The starting design was an 81-residue helical minibinder set against a STAS domain from Akkermansiaceae. All structures and binding outcomes described here were computed, and none was measured.

Target sequence: MVNTDSSITYHVFDRFLWVRCANRGSFVNSSILKSIADQYVDDGGRCVVVDLEICAGVDSTFMGTMAGIARRLMPLGGSLQVATPSERSRAALESLGLDALMEIDPPTAPWRGHLDELRAELHSSDIPMDMPDLDRTKHVLDAHNTLSDISPENAEQFKYVRESLEEEIKRKS

Starting binder: MTFEEFKELFEFAKEEVEKTYDTVDEIVEKTKEYAKENLGIKVSEHNLKVIVNAVELYAWQGDGDFDERRLEPLYDYLENN

Backbone model:
């Protein structure tokens, strides 16, 4: 279900990009997360923090997008961190092996003790949520390819989804 | 499992994805229990994950009602694994 109260807010601080997801991280807003993070990395940024404090749930497309950002950062000497996820969200991330690619709520993170200040600076993205149907299908496939590359267990779990999306792209081309 | 039983499991999982913020693992457990108690069948955890991930995929496509013709390829996939 698409929920209109799900939103992405962010701010580029001196030492990191802070991106906050409200309510649900999903295929609906994952392209916005990707766009913000990609621009930040293009500009020379190397540390991305995804704030899940007020996120009630994440789907596989959002997690695959996070994984893609983390993988992009690794060869650049950068990192992705997850701030204040619920136990439910942490379990979802760990279930897909994302703890090998990112730091989930690290206890020694430099942003600890500053959360109220950081969160007060965040602003809404102007990036629209809708995108051409073919582009959205490719985005979702890319996220699931990324998740599948993490482990054989993930690859098997998402095989039907990837094949279905690949067929859909062929029909639309 | 019969195609009709599969359709019931798919619809159950779809309602859970649409009405809750449950994780895939949580929906898998609920669907496993539904299969056992309402249909009297056992479905492997792997196949339940395949079903739930397919439900999530179809939710993003914006269809109000799920096209039953998409269910046959998924059912065939599950029967061959």
């Amino acid at each position: 279900m698409v929920n209109t109260d799900s939103s992405i807010t962010y701010h580029v601080f001196d030492r990191f990009l802070w991106v906050r997801c409200a309510n649900r991280g999903s295929f609906v807003n994952s392209s916005i997360l990707k766009s913000i993070a990609d621009q930040y990395v293009d500009d020379g940024g190397r540390c991305v923090v995804v704030d899940l404090e007020i996120c009630a749930g994440v789907d596989s497309t959002f997690m695959g997008t996070m994984a893609g950002i983390a993988r992009r950062l690794m060869p650049l000497g950068g990192s992705l961190q997850v701030a204040t996820p619920s136990e439910r969200s942490r379990a979802a991330l760990e279930s897909l092996g994302l703890d090998a690619l990112m730091e989930i709520d690290p206890p020694t993170a430099p942003w600890r003790g500053h959360l109220d200040e950081l969160r007060a600076e965040l602003h809404s993205s102007d990036i629209p949520m809708d995108m051409p149907d073919l582009d959205r299908t490719k985005h979702v496939l890319d996220a699931h390819n990324t998740l599948s590359d993490i482990s054989p267990e993930n690859a098997e779990q998402f095989k039907y989804v990837r094949e279905s999306l690949e067929e859909e792209i062929k029909r639309k081309s | 499992m019969t195609f009709e039983e599969f359709k019931e499991l798919f619809e159950f999982a779809k309602e859970e994805v649409e009405k809750t913020y449950d994780t895939v693992d949580e929906i898998v457990e609920k669907t496993k229990e539904y299969a056992k108690e309402n249909l009297g069948i056992k479905v492997s955890e792997h196949n339940l994950k395949v079903i739930v991930n397919a439900v999530e995929l179809y939710a993003w496509q914006g269809d109000g009602d799920f096209d039953e013709r998409r269910l046959e390829p998924l059912y065939d996939y599950l029967e061959n694994n």

The binder's loop from Thr20 to Thr23 lay against target Arg24, Ala56, Arg88 and Ala92, with Asp22 and nearby Glu26 forming salt bridges to Arg88. Helix 3 ran along the target's helical surface from Glu156 to Glu168 and placed Trp60 near target Phe27 and Val140. From helix 4, binder Leu74 and Tyr77 rested on target Tyr160.

## Variant 1: D25A

D25A, within the binding region, had a neutral influence on predicted binding. Asp25 in binder helix 2 had hydrogen-bonded to target Ser95, whereas alanine made no lasting contact. That bond apparently contributed little, perhaps because water serves both partners about as well. The parent was retained.

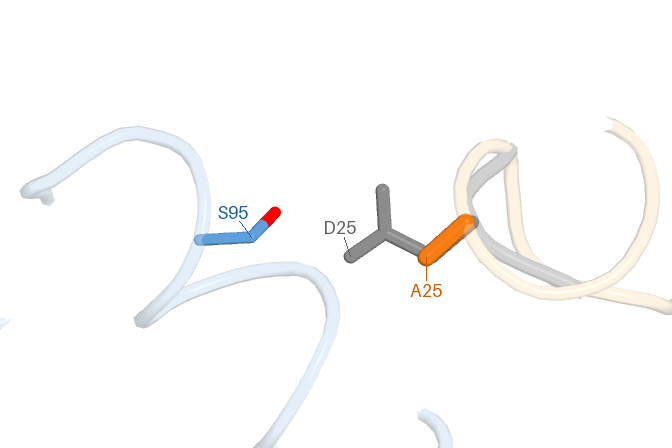
D25A beside target Ser95, with the old side chain in gray, the new one in orange and target residues in blue, as in all close-ups. Only one of the repeated predictions is pictured each time, with dashes for its possible hydrogen bonds; the discussion ignores those that don't recur across predictions.

## Variant 2: Q61Y

The Q61Y variant was a keeper, predicted to bind better. Gln61 in helix 3 had hydrogen-bonded to target Glu168, while tyrosine lay against target Leu165. Covering a hydrophobic side chain with a ring was probably worth more than the polar contact. This became the parent.

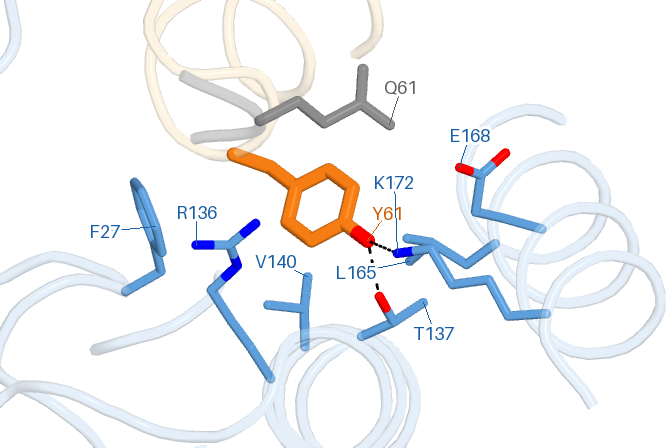
Q61Y among target residues including Thr137, Leu165 and Glu168.

## Variant 3: D22L

What D22L produced was tighter predicted binding, and it was carried forward. The loop aspartate gave up its salt bridge to target Arg88, which leucine only grazed. The contacts do not explain the gain, although binder Glu26 offered Arg88 another acidic partner and may have made Asp22 dispensable.

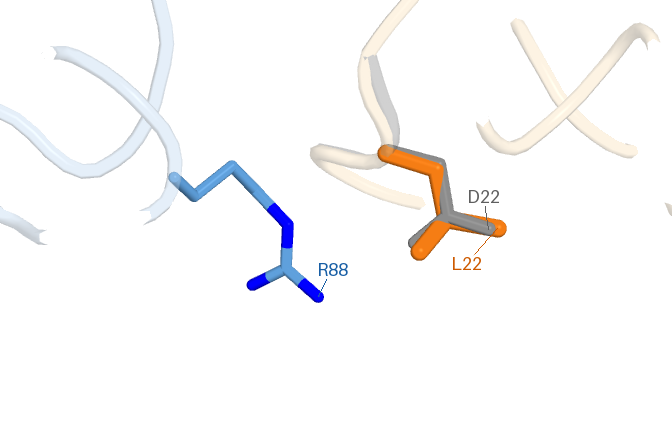
D22L next to target Arg88.

## Variant 4: W60I

Introduced into helix 3, W60I improved the computed affinity. In the parent, Trp60 lay against target Arg24 and Phe27; isoleucine kept Phe27 and engaged Val140. A compact, branched side chain seemed to fit this hydrophobic patch better than the broad indole. The substitution joined the parent.

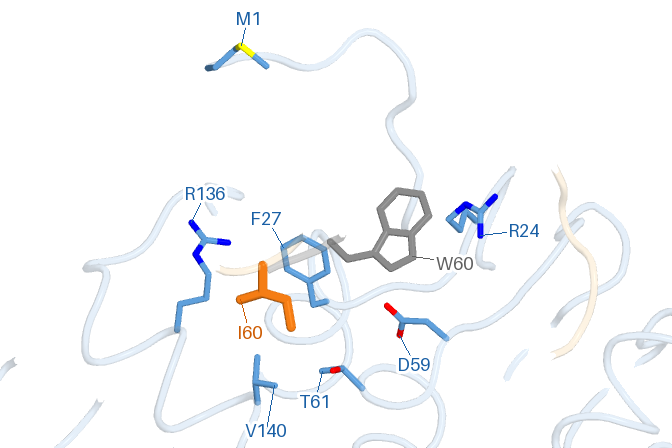
W60I with target residues including Arg24, Phe27 and Val140.

## Variant 5: T20M

Against the parent, T20M was predicted to be far weaker and was discarded. Methionine preserved the backbone hydrogen bond to target Arg24 and added side-chain contact with it. Neighboring binder Tyr21, however, left target Arg24, Ala56 and Gly57 for Arg88. The longer side chain probably dislodged the tyrosine, at a cost its own contact could not repay.

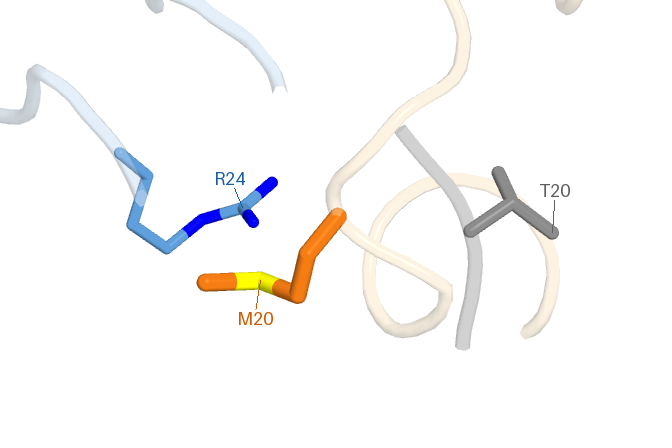
T20M beside target Arg24.

## Variant 6: L22A+H46Y+E56K+Y77S

The L22A+H46Y+E56K+Y77S variant was a far weaker binder than the parent in the prediction, and was set aside. It could not be placed reliably on the target, so its contacts are unknown. In the parent, Leu22 had brushed target Arg88, His46 had met Glu156, Glu56 had hydrogen-bonded to Ser60, and Tyr77 had covered Tyr160. Reversing the charge at 56 or removing the ring at 77 could each have hurt, but no substitution was isolated.

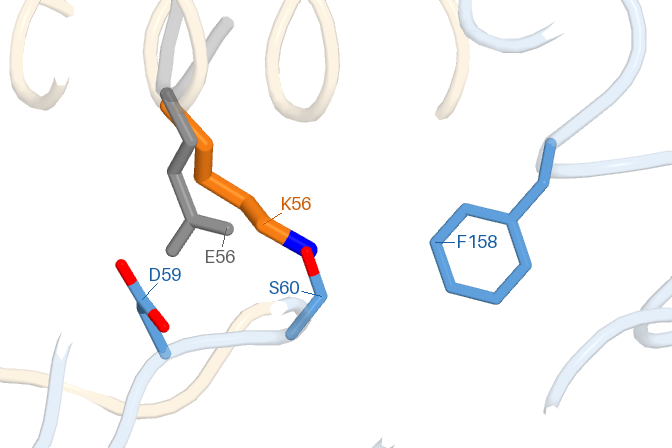
E56K near target Asp59, Ser60 and Phe158, with the variant laid onto the parent's pose.

## Variant 7: E11Y+Y21G+E56Q+G64Y

E11Y+Y21G+E56Q+G64Y strongly disfavored predicted binding and was not kept. Binder positions 11 and 64 had no persistent target contact before or after. Glycine at 21 left only glancing contacts where tyrosine had covered target Arg24, Ala56 and Gly57. Gln56 lost the hydrogen bond to target Ser60, and binder Asp25 lost its bond to Ser95. The missing ring was a plausible cause, though the effects could not be separated.

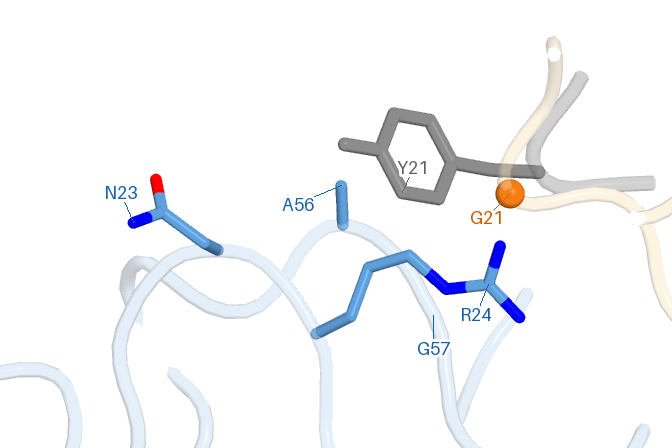
Y21G with target Asn23, Arg24, Ala56 and Gly57.

## Variant 8: H46E+L74V+Y77W

The H46E+L74V+Y77W variant was dropped, with much worse predicted binding. Glu46 lost the histidine's contact with target Glu156, possibly through charge repulsion. Val74 and Trp77 both stayed on target Tyr160, and the tryptophan also reached Lys159. Elsewhere, binder Lys49 gained contact with target Gln157, while binder Glu56 lost its bond to Ser60. The decline could not be assigned to one change.

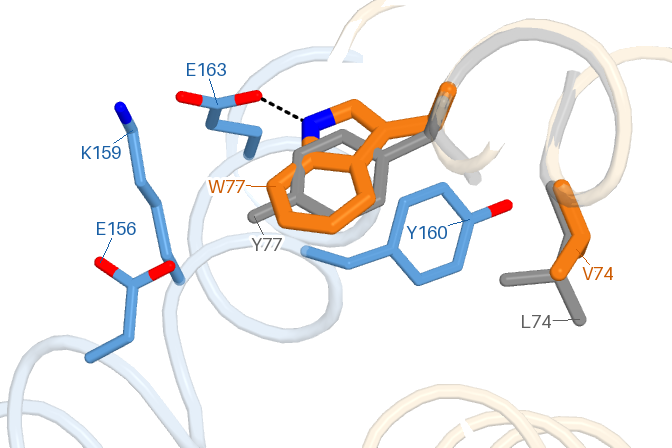
Y77W and L74V near target Glu156, Lys159, Tyr160 and Glu163.

## Variant 9: H46F+A54T+A59I+P73K

H46F+A54T+A59I+P73K produced tighter binding in the model and became the parent. Phe46 and Thr54 kept their predecessors' contacts with target Glu156 and Tyr160, respectively. Ile59 settled against target Phe27, which alanine had scarcely reached. Lys73 replaced a helix 4 proline that had skimmed Tyr160, and formed a salt bridge with target Glu167. Binder Tyr61 also exchanged contact with Glu168 for a hydrogen bond to Thr137. Fuller packing and charge pairing may both have helped, but the credit belonged to the set.

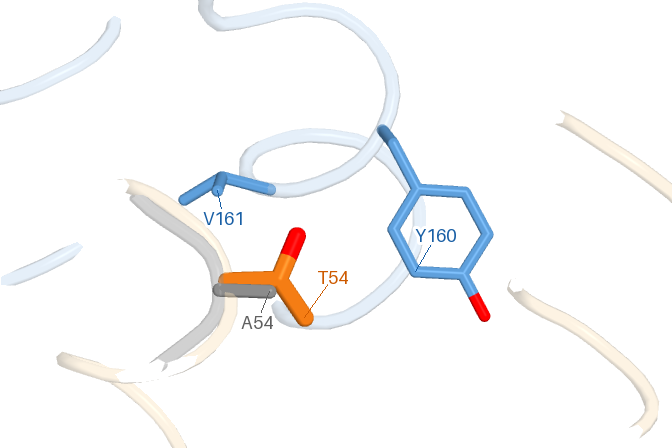
A54T beside target Tyr160 and Val161.

## Variant 10: V50Q

Introduced into helix 3, V50Q compromised the predicted affinity and was rejected. Valine had lightly touched target Gln157 and Tyr160. Glutamine hydrogen-bonded to the backbone of Gln157, but binder Asn53 lost its own bond to that residue. The new amide seemed to displace an established interaction rather than add to it.

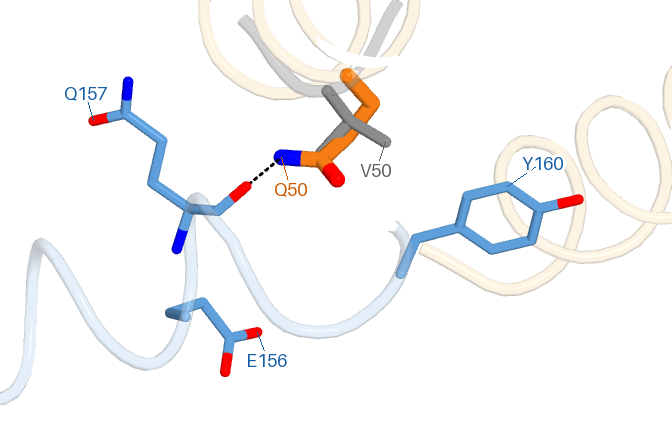
V50Q with target Glu156, Gln157 and Tyr160.

## Variant 11: L74F

L74F was about equivalent to the parent in predicted binding, so leucine stayed. Phenylalanine still lay on target Tyr160, without the backbone hydrogen bond Leu74 had made to it. Binder Phe46 gained contact with target Gln157, while binder Thr23 lost Ala92. Either large hydrophobic side chain appeared adequate here.

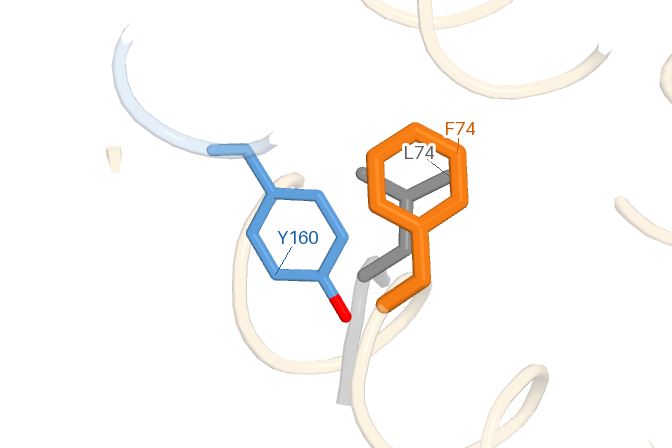
L74F against target Tyr160.

## Variant 12: D25L

The D25L variant, set against the parent, was predicted to be a weaker binder and was not adopted. Leucine lost the hydrogen bond to target Ser95 and made only slight contact with it. Since alanine had given up the same bond harmlessly in an earlier parent, the likelier problem was nonpolar bulk at a polar site.

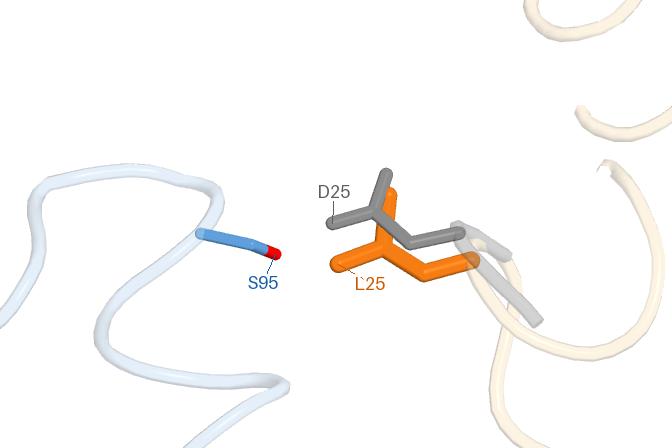
D25L beside target Ser95.

## Variant 13: L22D+E26Y+F46R+I60W

L22D+E26Y+F46R+I60W heavily disfavored binding in the model, and the parent stood. Asp22 restored its salt bridge to target Arg88, but Tyr26 lost the one glutamate had made. Arg46 gained a salt bridge to target Glu156. Trp60 held only Phe27, where isoleucine had also met Arg136 and Val140, and binder Tyr21 and Glu56 lost target Ala56 and Ser60, respectively. Reversing the favorable substitutions at 22 and 60 probably contributed, and the new charge pairs did not rescue the variant.

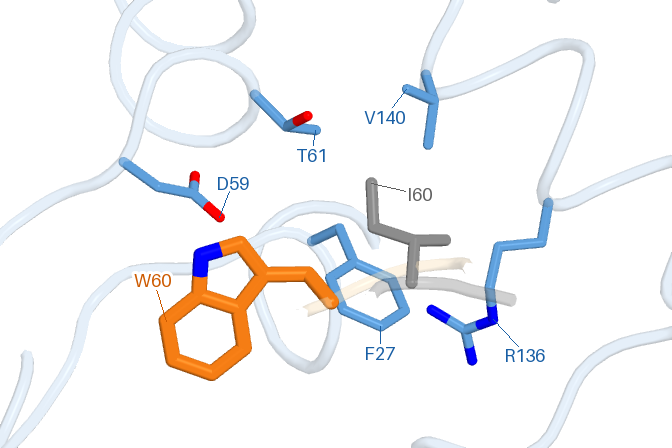
I60W among target residues including Phe27, Arg136 and Val140.

## Variant 14: T54W+I59L+I60M+K73Y

The T54W+I59L+I60M+K73Y variant was predicted to bind worse and was dropped. Trp54 stayed on target Tyr160 and added a hydrogen bond to Ser164, while Met60 kept the isoleucine's partners. Leu59, however, lost target Phe27, and Tyr73 exchanged the Glu167 salt bridge for a faint contact with Tyr160. These losses may have outweighed the added bond, though neither was tested alone.

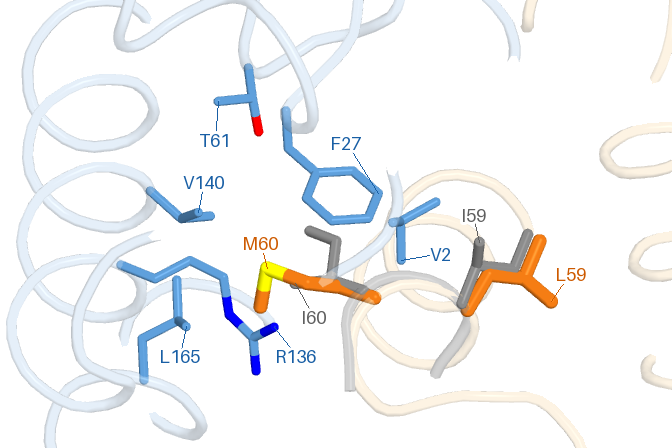
I60M and I59L near target residues including Phe27, Arg136 and Val140.

## Variant 15: L74R

What L74R produced was far weaker predicted binding, with no dependable placement on the target, and it was discarded. Leu74 had rested on target Tyr160 and hydrogen-bonded to it through the backbone. Given that phenylalanine was tolerated, the likely difficulty was putting a charge into a hydrophobic contact.

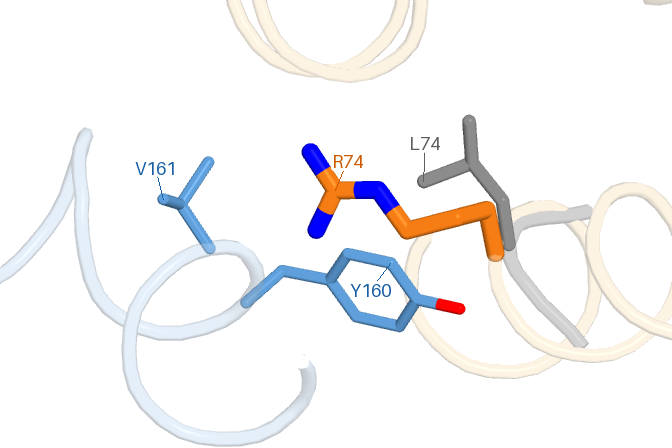
L74R near target Tyr160 and Val161, with the variant laid onto the parent's pose.

## Variant 16: Y21I

Introduced into the loop, Y21I severely compromised the computed affinity and was not kept. Isoleucine retained target Ala56 but lost Arg24, and a new backbone hydrogen bond from binder Arg70 to target Tyr160 did not compensate. Hydrophobicity alone seemed insufficient, perhaps because a flat ring can lie along an arginine as a branched chain cannot.

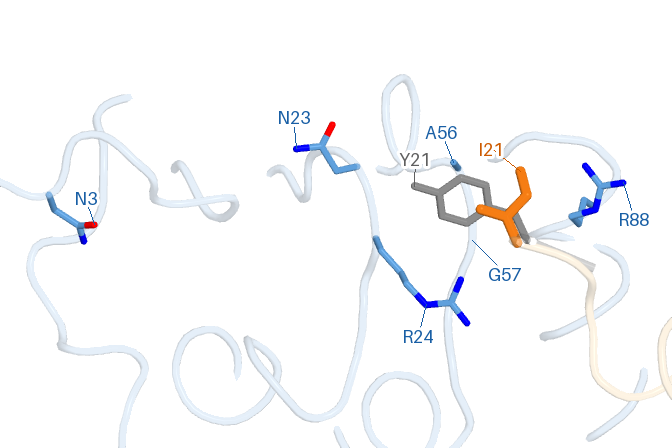
Y21I with target residues including Arg24, Ala56 and Gly57.

## Variant 17: F6L+R69G+L74F

Against the parent, F6L+R69G+L74F was predicted to be stronger and was adopted. Neither position 6 in helix 1 nor position 69 in helix 4 held a target contact before or after. Phe74 again lay on target Tyr160 without the backbone bond, and binder Phe46 reached Gln157. Binder Tyr58 gained a hydrogen bond to Tyr160, and Tyr61 left target Thr137 to bond with the backbone of Ser164. Because L74F alone had been neutral, the gain presumably needed one or both other changes, perhaps through a shift in how the helices sat.

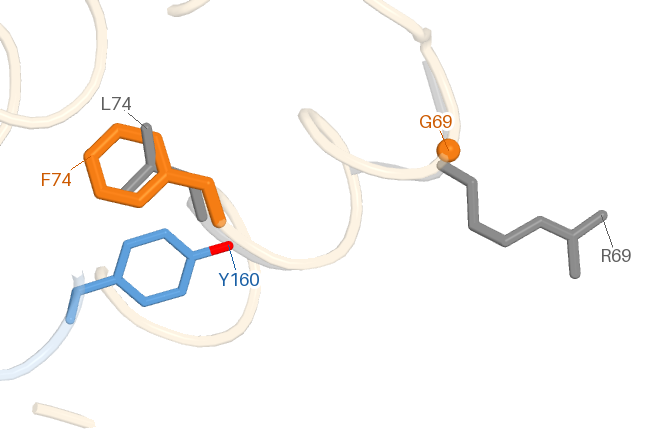
L74F and R69G, with target Tyr160.

## The resulting design

Variant 17 was the best overall, with a confidently modelled interface and far better predicted binding than the start. It carried F6L+D22L+H46F+A54T+A59I+W60I+Q61Y+R69G+P73K+L74F.

Final binder: MTFEELKELFEFAKEEVEKTYLTVDEIVEKTKEYAKENLGIKVSEFNLKVIVNTVELYIIYGDGDFDEGRLEKFYDYLENN

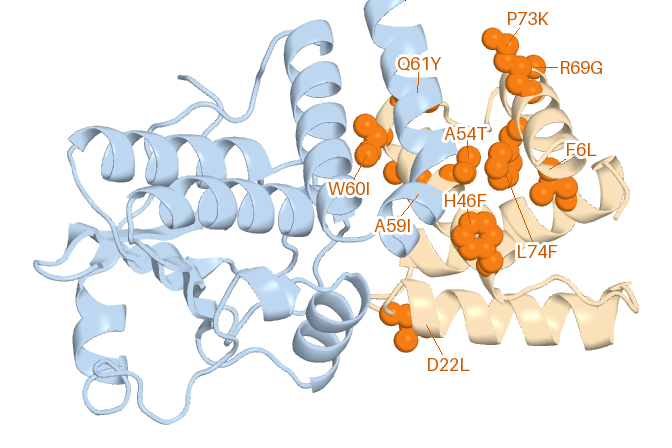
The final complex, with the target in pale blue, the binder in pale orange and side chains that differ from the start as orange spheres.

## What the target wants

The predictions favored well-fitted hydrophobic and aromatic contacts. In the binder loop, that meant tyrosine at 21 against target Arg24, Ala56 and Gly57, threonine at 20, and leucine over aspartate at 22. In helix 3, they favored isoleucine at 60 against target Phe27 and Val140, and tyrosine at 61 against Leu165, alongside the unvaried Leu57. Target Tyr160 was best served by leucine or phenylalanine at 74, with Thr54 and Tyr77 around it.

Polar support came from binder Glu26 with target Arg88, Asn53 with Gln157, Arg70 with Glu168 and Lys73 with Glu167, although none was varied alone. The predictions argued against methionine at 20, losing the ring at 21, leucine at 25, glutamine at 50, tryptophan at 60 and arginine at 74. They also gave little reason to add a contact that displaces a well-seated neighbor.